# Fitting a minibinder to a ubiquinol-cytochrome c chaperone domain

A tyrosine, with its broad ring and hydrogen-bonding tip, stood out on one helix of the target, a ubiquinol-cytochrome c chaperone domain-containing protein from Aurantimonadaceae.

Target sequence: MFSQWRERRRHNRRIIDELYAAIVGRARRPVLFEACGIPDTVMGRFEALSLQMFLFLRRCRGSEALKPVAQDVVDRFIADMDDTLRQIGIGDQSVPKRMRKLAGQFYERVDAYDKAFASEDAPAAIARAFPGRALQADADADGEEARMLAREAIAEDERLAGISPDAILIGQLERETQP

Starting minibinder, 72 residues: MDIEKLFKEYPDLLKIYKFFVWIGQDKERASRRFVKFLLRIYEGEYTEEEVERVLEENRKVLSRVYEEAKRR

Backbone model:
């Protein structure tokens, strides 16, 4: 009885780790840094991951069945932040402060991107949300990089919408037709 | 742990709790995840007994802020 319970928990954890690894993989796509202009720095990589996490959470909010998985993936993301902060030599007294700031920043990104996706002229609103977030503060909101990043975010949103809840629930975040 | 005091001292914590509300779960689950987050960052490790104690001690403030966050 307890052994089967533990095996089910380990199985669910593997699913969450697979989903999170796929999210990280999408956030590391070179196009985001090369053509779309996200700085290839520690904070730029965090911004790319935050955007990809938002898109995944947006997909999950469209399906009641995915709400528990979404929350478990957020827990995995928070654990990754905590592990990263501890690895780079920040003292334990500093970790709560930095965690509060990073998690607060992530929520601000979710709120901003959610509003942009809900706008009547969503592509323009999404592009305008990037300067000072995924793009540097002096980036041109009407420039090629902001428009390219908005197109990438919208394309990823559409790709995720095409993945069934059942596939996500077993840890699959890829299109079936991908080689 | 006094969560009302923490919310006043650290506004980012309020944002984080509102995020757990935003992802669409009920008050009990949002509050539980937030308490686990707090215990993880301040204590490192925690027991389910600690989680339940912090939840009970802070039930009123967590409920009030949950309802405020839902109105957004």
């Amino acid at each position: 009885m307890f052994s089967q319970w533990r095996e089910r928990r380990r199985h669910n954890r593997r699913i969450i780790d697979e989903l999170y690894a796929a999210i990280v993989g999408r956030a590391r796509r070179p196009v985001l840094f090369e053509a779309c202009g996200i700085p290839d720095t520690v904070m730029g990589r965090f911004e790319a991951l935050s955007l990809q996490m938002f898109l995944f959470l947006r997909r999950c909010r469209g399906s009641e069945a995915l709400k528990p998985v979404a929350q478990d993936v957020v827990d995995r993301f928070i654990a990754d932040m905590d592990d990263t902060l501890r690895q780079i030599g920040i003292g334990d007294q500093s970790v709560p402060k930095r965690m509060r700031k990073l998690a607060g920043q992530f929520y601000e990104r979710v709120d901003a991107y959610d509003k942009a996706f809900a706008s009547e002229d969503a592509p323009a609103a999404i592009a305008r949300a990037f300067p000072g977030r995924a793009l540097q503060a002096d980036a041109d909101a009407d420039g090629e990089e902001a428009r390219m990043l908005a197109r990438e975010a919208i394309a990823e949103d559409e790709r995720l919408a095409g993945i069934s809840p059942d596939a996500i629930l077993i840890g699959q975040l890829e299109r079936e037709t991908q080689p | 742990m006094d969560i009302e005091k923490l919310f006043k001292e650290y506004p980012d914590l309020l944002k984080i709790y509102k995020f757990f509300v935003w992802i669409g779960q009920d008050k009990e689950r949002a509050s539980r995840r937030f308490v686990k987050f707090l215990l993880r960052i301040y204590e490192g490790e925690y027991t389910e007994e600690e989680v339940e104690r912090v939840l009970e001690e802070n039930r009123k403030v967590l409920s009030r802020v949950y309802e405020e966050a839902k109105r957004r």

That tyrosine was Tyr107. Throughout, such three-letter names denote target residues, while binder residues are spelled out in full. Each round changed the running best, initially the starting design. All structures and binding effects here were predicted by computation, and none was measured.

## Round 1

Binder tyrosine 10 to leucine, in a loop, came with leucine 13 to alanine, in helix 2. The starting design had no reliable placement on the target, so their contacts were unknown. With these changes, the complex was predicted to be less stable, and the starting design stayed. The placement remained uncertain and offered no explanation.

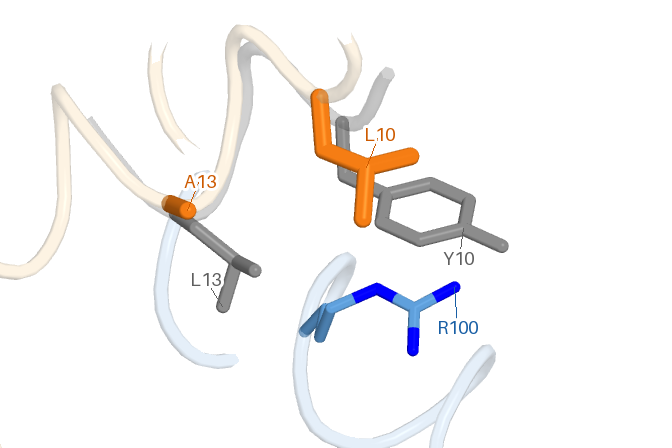
Tyrosine 10 to leucine and leucine 13 to alanine near Arg100, with old side chains gray, new ones orange and target residues blue. Each close-up shows one of several predicted models, with close polar atoms joined by dashes; the text goes by what most predictions agree on, which may be fewer bonds.

## Round 2

Lysine 18 to phenylalanine and isoleucine 23 to valine altered helix 2, whose contacts were still unknown. Predicted binding went up, and both changes were kept. The binder now had a defined position, with valine 23 against the target's Ala70 and Gln71 and phenylalanine 18 grazing Tyr107. Either nonpolar side chain may have helped seat the helix.

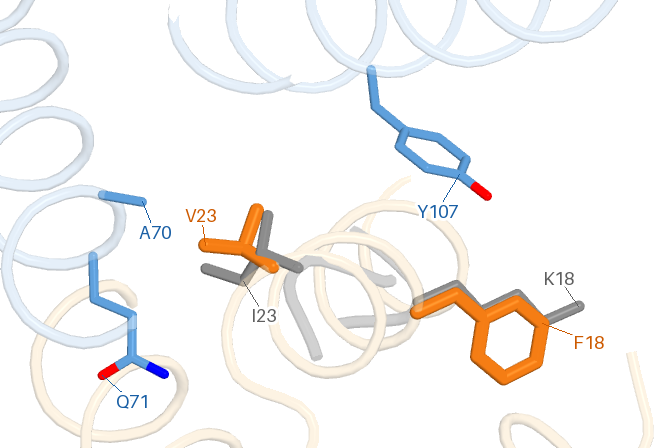
Isoleucine 23 to valine and lysine 18 to phenylalanine, with target Ala70, Gln71 and Tyr107.

## Round 3

Phenylalanine 19 to tyrosine, in helix 2, accompanied arginine 29 to histidine, in helix 3. The phenylalanine lay among Leu57, Val74, Phe106, Tyr107 and Val110, while the arginine brushed Pro68 and Gln71. Following these changes, the modelled complex showed impaired binding, and both were dropped. No dependable placement remained. Burying a hydroxyl among nonpolar groups may have been costly, though the histidine could have contributed.

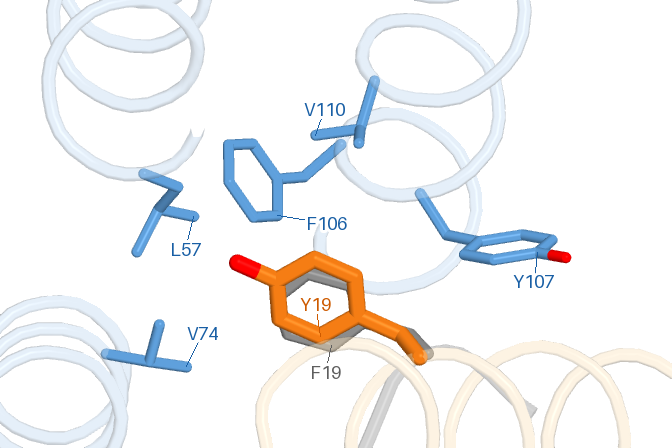
Phenylalanine 19 to tyrosine among target Leu57, Val74, Phe106, Tyr107 and Val110.

## Round 4

Leucine 13 to alanine was paired with isoleucine 41 to valine, in helix 3. The old residues rested on Arg100 and Met99, respectively. This binder was expected to bind less tightly than the running best and was set aside. Its position became uncertain. Both side chains had shrunk, so lost packing at either site was plausible.

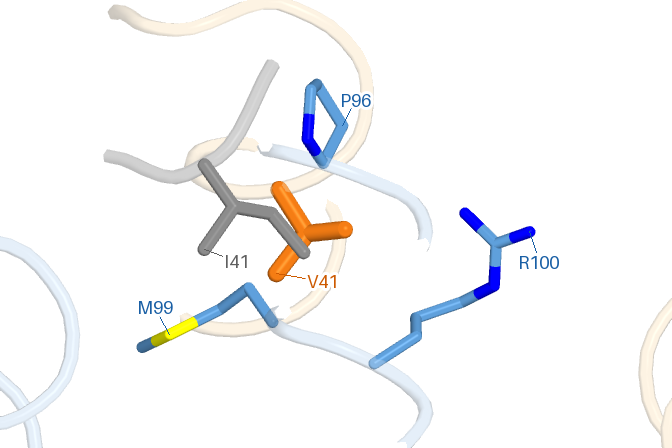
Isoleucine 41 to valine, with target Pro96, Met99 and Arg100.

## Round 5

Tryptophan 22 to tyrosine replaced a helix 2 ring that touched Leu57, Arg61, Val110 and Asp114. The prediction classed the change as affinity-reducing, and tryptophan stayed. The variant could not be placed reliably, suggesting that this version of the binder depended on the larger ring.

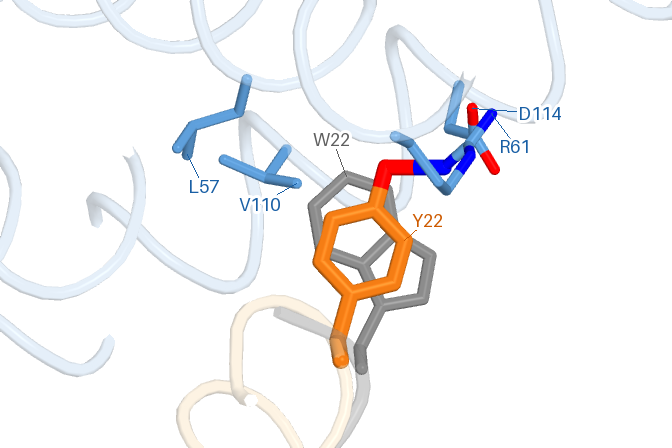
Tryptophan 22 to tyrosine, with target Leu57, Arg61, Val110 and Asp114.

## Round 6

Arginine 40 to leucine changed a helix 3 residue that leaned on Ala79 and formed salt bridges with Asp82 and Asp83. With leucine there, the complex was predicted to be less stable, so arginine remained. No clear binding arrangement emerged. A neutral side chain probably could not replace the attraction to those acids.

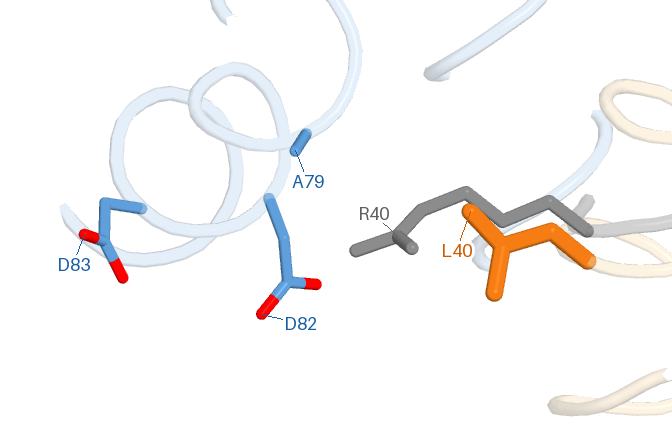
Arginine 40 to leucine, with target Ala79, Asp82 and Asp83.

## Round 7

Phenylalanine 37 to tyrosine added a hydroxyl to a helix 3 ring lying against Ile78 and Ala103. Computed binding went down, and the change was discarded. The binder lost its defined position, perhaps because those nonpolar side chains offered the hydroxyl no hydrogen bond in exchange for shedding water.

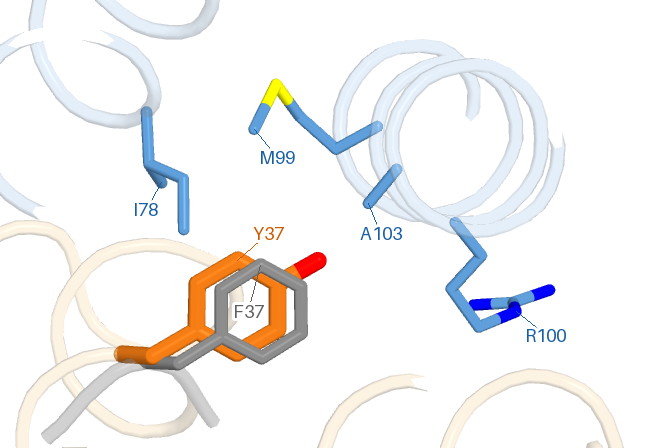
Phenylalanine 37 to tyrosine, with target Ile78, Met99, Arg100 and Ala103.

## Round 8

Phenylalanine 19 to tyrosine returned, alongside phenylalanine 20 to methionine. The first ring occupied the nonpolar patch around Phe106, and its helix 2 neighbor touched Ile78. Following these changes, the complex showed impaired predicted binding, and neither was kept. Placement was again unreliable. Two setbacks with tyrosine 19 cast suspicion on its hydroxyl, although it was never tested alone.

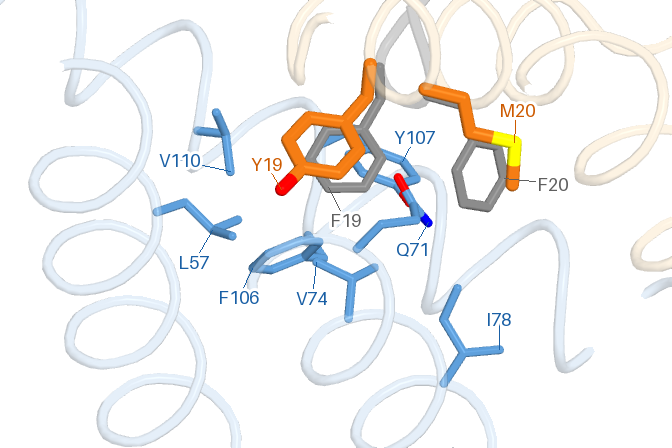
Phenylalanine 19 to tyrosine and phenylalanine 20 to methionine, with target Val74, Ile78, Phe106 and Tyr107.

## Round 9

Phenylalanine 19 to leucine put a smaller nonpolar side chain where the ring met Leu57, Val74, Phe106, Tyr107 and Val110. This binder was predicted to bind far more tightly and became the running best.

Leucine touched only Phe106 and Tyr107, but its neighbors gained packing: isoleucine 16 with Arg100, phenylalanine 18 with Tyr107, and phenylalanine 20 with Val74. Arginine 40 left Ala79. The bulky ring had probably kept the rest of helix 2 from settling, so its many contacts had been a poor guide to its value.

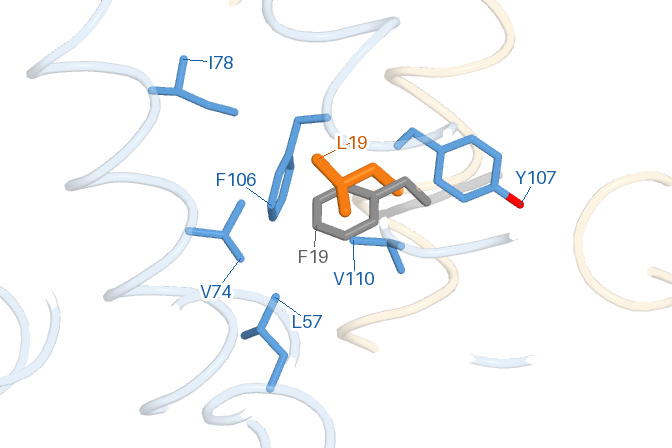
Phenylalanine 19 to leucine, with target Leu57, Val74, Phe106, Tyr107 and Val110.

## Round 10

Aspartate 12 to lysine and phenylalanine 20 to arginine added positive charge to helix 2. The aspartate lay against Arg100, and the ring against Val74 and Ile78. The pair was classed as affinity-reducing in the prediction and dropped.

Arginine 20 formed a salt bridge with Asp75, while lysine 12 scarcely reached Arg100. Elsewhere, glutamine 25 met Gln71, but isoleucine 16, valine 23 and arginine 33 lost contacts. The salt bridge may not have repaid the lost nonpolar packing, and Arg100 may have repelled the lysine.

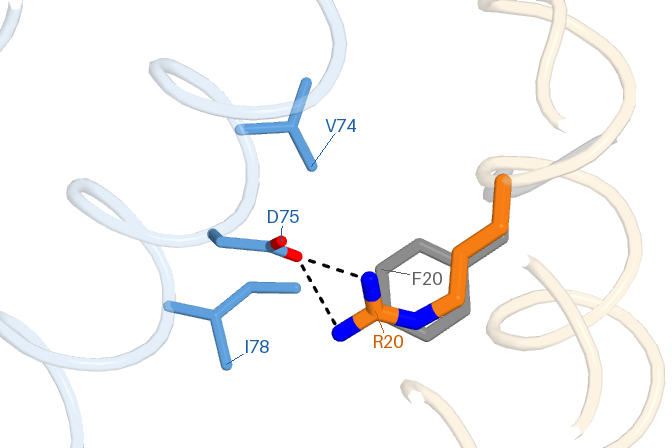
Phenylalanine 20 to arginine, with target Val74, Asp75 and Ile78.

## Round 11

Glycine 24 to lysine added a side chain at the end of helix 2, where the binder skimmed Lys67 and Gln71. With it, the complex was predicted to be far less stable, and glycine stayed. The lysine pressed against Gln71, which lost its hydrogen bond from arginine 33. Valine 23 also left Leu57, and arginine 40 lost packing with Asp82. Crowding, or repulsion from Lys67, may have shifted the binder.

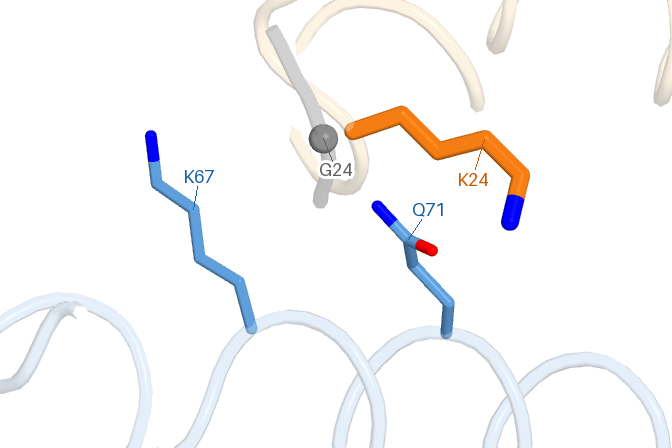
Glycine 24 to lysine, with target Lys67 and Gln71.

## Round 12

Arginine 40 to tryptophan came with arginine 72 to isoleucine, at the binder's tail. Arginine 40 bridged to Asp82 and Asp83 and touched the like-charged Arg86. Arginine 72 hydrogen-bonded to Tyr107 and paired with Asp111, near Lys115. Predicted binding fell sharply, and both arginines were retained.

Tryptophan lay against Ile78, Ala79 and Asp82, while isoleucine hardly reached Tyr107. Losing salt bridges at both sites was a likely cause, though their shares could not be separated.

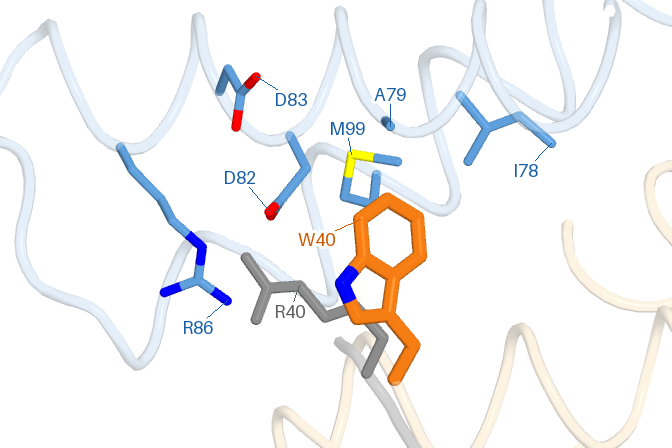
Arginine 40 to tryptophan, with target Ile78, Ala79, Asp82, Asp83 and Arg86.

## Round 13

Isoleucine 41 to leucine reshaped a helix 3 side chain resting on Pro96 and Met99. Following the change, the modelled complex showed improved binding, and leucine was carried forward.

Leucine kept the same partners. Arginine 40 moved clear of Arg86 but lost packing with Asp82, and isoleucine 16 left Arg100. Reduced repulsion or leucine's greater preference for helices might have helped, but the contacts gave no clear answer.

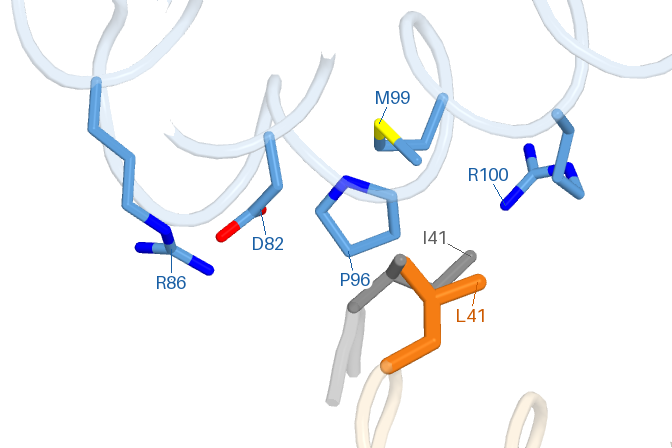
Isoleucine 41 to leucine, with target Asp82, Arg86, Pro96, Met99 and Arg100.

## Round 14

Tyrosine 10 to histidine accompanied arginine 33 to glutamate, in helix 3. The tyrosine touched Arg100, while the arginine lay on Gln71 and formed salt bridges with Asp72 and Asp75. This binder was expected to bind about as tightly as the running best, which stayed in place.

Histidine added a hydrogen bond to Arg100. Glutamate still touched Gln71 but sat near the like-charged Asp75, and valine 23 left Leu57. Gains and losses may have cancelled, or those salt bridges may have been worth little.

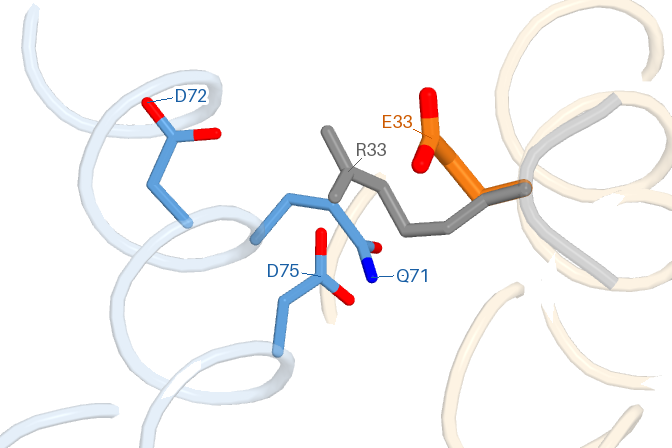
Arginine 33 to glutamate, with target Gln71, Asp72 and Asp75.

## Round 15

Leucine 13 to asparagine and lysine 15 to tryptophan altered helix 2. The leucine met Arg100, and the lysine lay along Gly104 and Tyr107. The prediction classed the pair as strongly affinity-reducing, and both were rejected. No trustworthy placement remained. Asparagine may have weakened the helix or its packing, or tryptophan may have been too bulky.

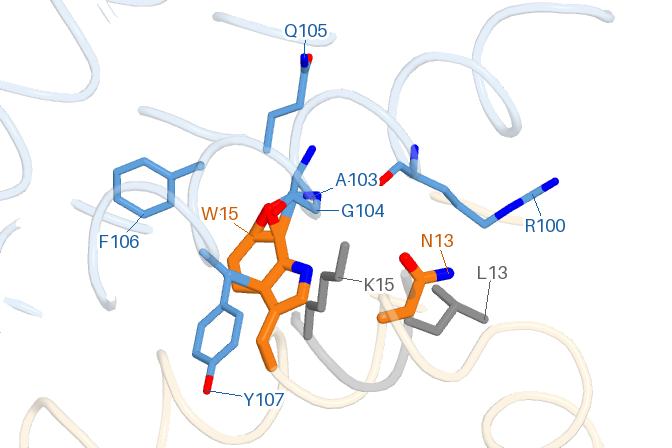
Lysine 15 to tryptophan and leucine 13 to asparagine, with target Arg100, Gly104 and Tyr107.

## Round 16

Aspartate 12 to serine shortened and neutralized a side chain lying against Arg100. With serine, the complex was computed to be less stable, so aspartate stayed. Serine only grazed Arg100, as lysine had in round 10. A negative charge probably suited this spot, although no salt bridge had been modelled.

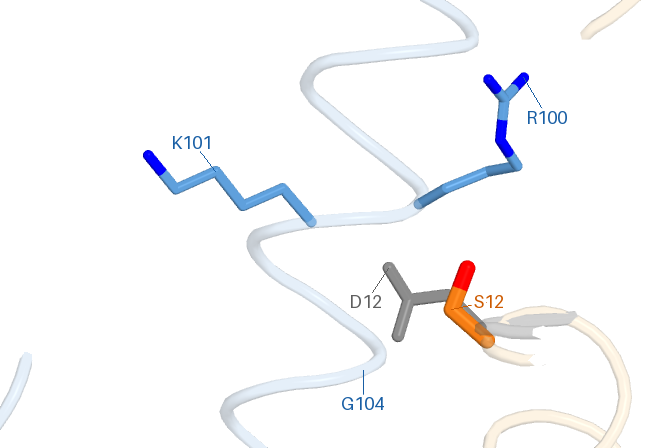
Aspartate 12 to serine, with target Arg100, Lys101 and Gly104.

## Round 17

Tryptophan 22 to tyrosine was combined with arginine 33 to glutamine. The tryptophan touched Phe54, Leu57 and Val110 and had both packing and hydrogen bonds with Arg61 and Asp114. The arginine lay on Gln71 and paired with Asp72 and Asp75. Predicted binding went up, and both changes were kept.

Tyrosine gave up Phe54 and Leu57 but retained the other contacts. Glutamine hydrogen-bonded to Asp75 and to Gln71, including its backbone. Isoleucine 16 regained Arg100, and glutamine 25 settled against Arg61 and Lys67. Since tyrosine alone had lowered predicted binding in round 5, either glutamine compensated or the intervening changes had made the smaller ring suitable.

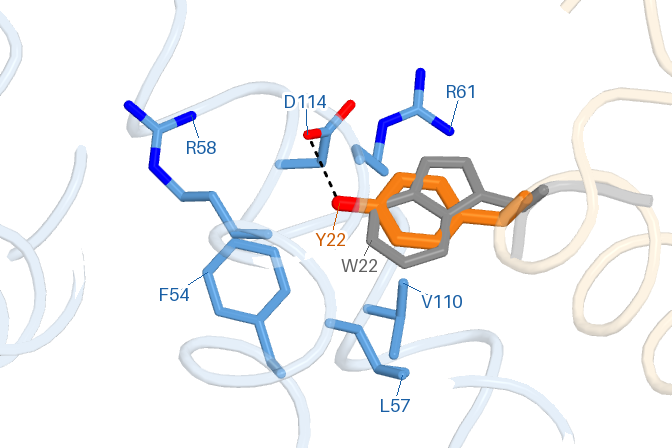
Tryptophan 22 to tyrosine, with target Phe54, Leu57, Arg61, Val110 and Asp114.

## What this target wanted from a binder

The overall best design came from round 17 and was predicted to bind far better than the start, with a well-defined interface. It had acquired phenylalanine 18, leucine 19, tyrosine 22, valine 23, glutamine 33 and leucine 41.

Final sequence: MDIEKLFKEYPDLLKIYFLFVYVGQDKERASRQFVKFLLRLYEGEYTEEEVERVLEENRKVLSRVYEEAKRR

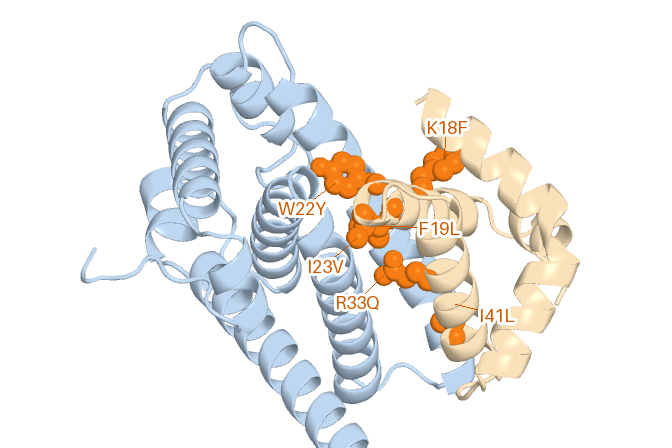
The final complex, with the target pale blue, the binder pale orange and side chains that differ from the start as orange spheres.

The predictions favored a nonpolar center with carefully sized side chains. The clearest case was leucine 19 against Phe106 and Tyr107, followed by leucine 41 against Pro96 and Met99. Phenylalanines 20 and 37 covered Ile78, while phenylalanine 18 and valine 23, tested only together, met Tyr107 and the patch around Ala70.

Around that center, the predictions favored polar partners: aspartate 12 beside Arg100 and, as a pair, tyrosine 22 at Arg61 and Asp114 with glutamine 33 at Gln71 and Asp75. Arginine 72 paired with Asp111. Arginine also fared better than leucine at binder position 40, although it was not among the final contacts.

The predictions argued against a hydroxyl at binder position 37, serine at 12 and especially lysine in place of glycine 24. With less certainty, because the changes came in pairs, they also disfavored tyrosine at 19, replacing leucine 13 or phenylalanine 20, a bulky ring at 15, and exchanging arginines 40 and 72 for nonpolar residues.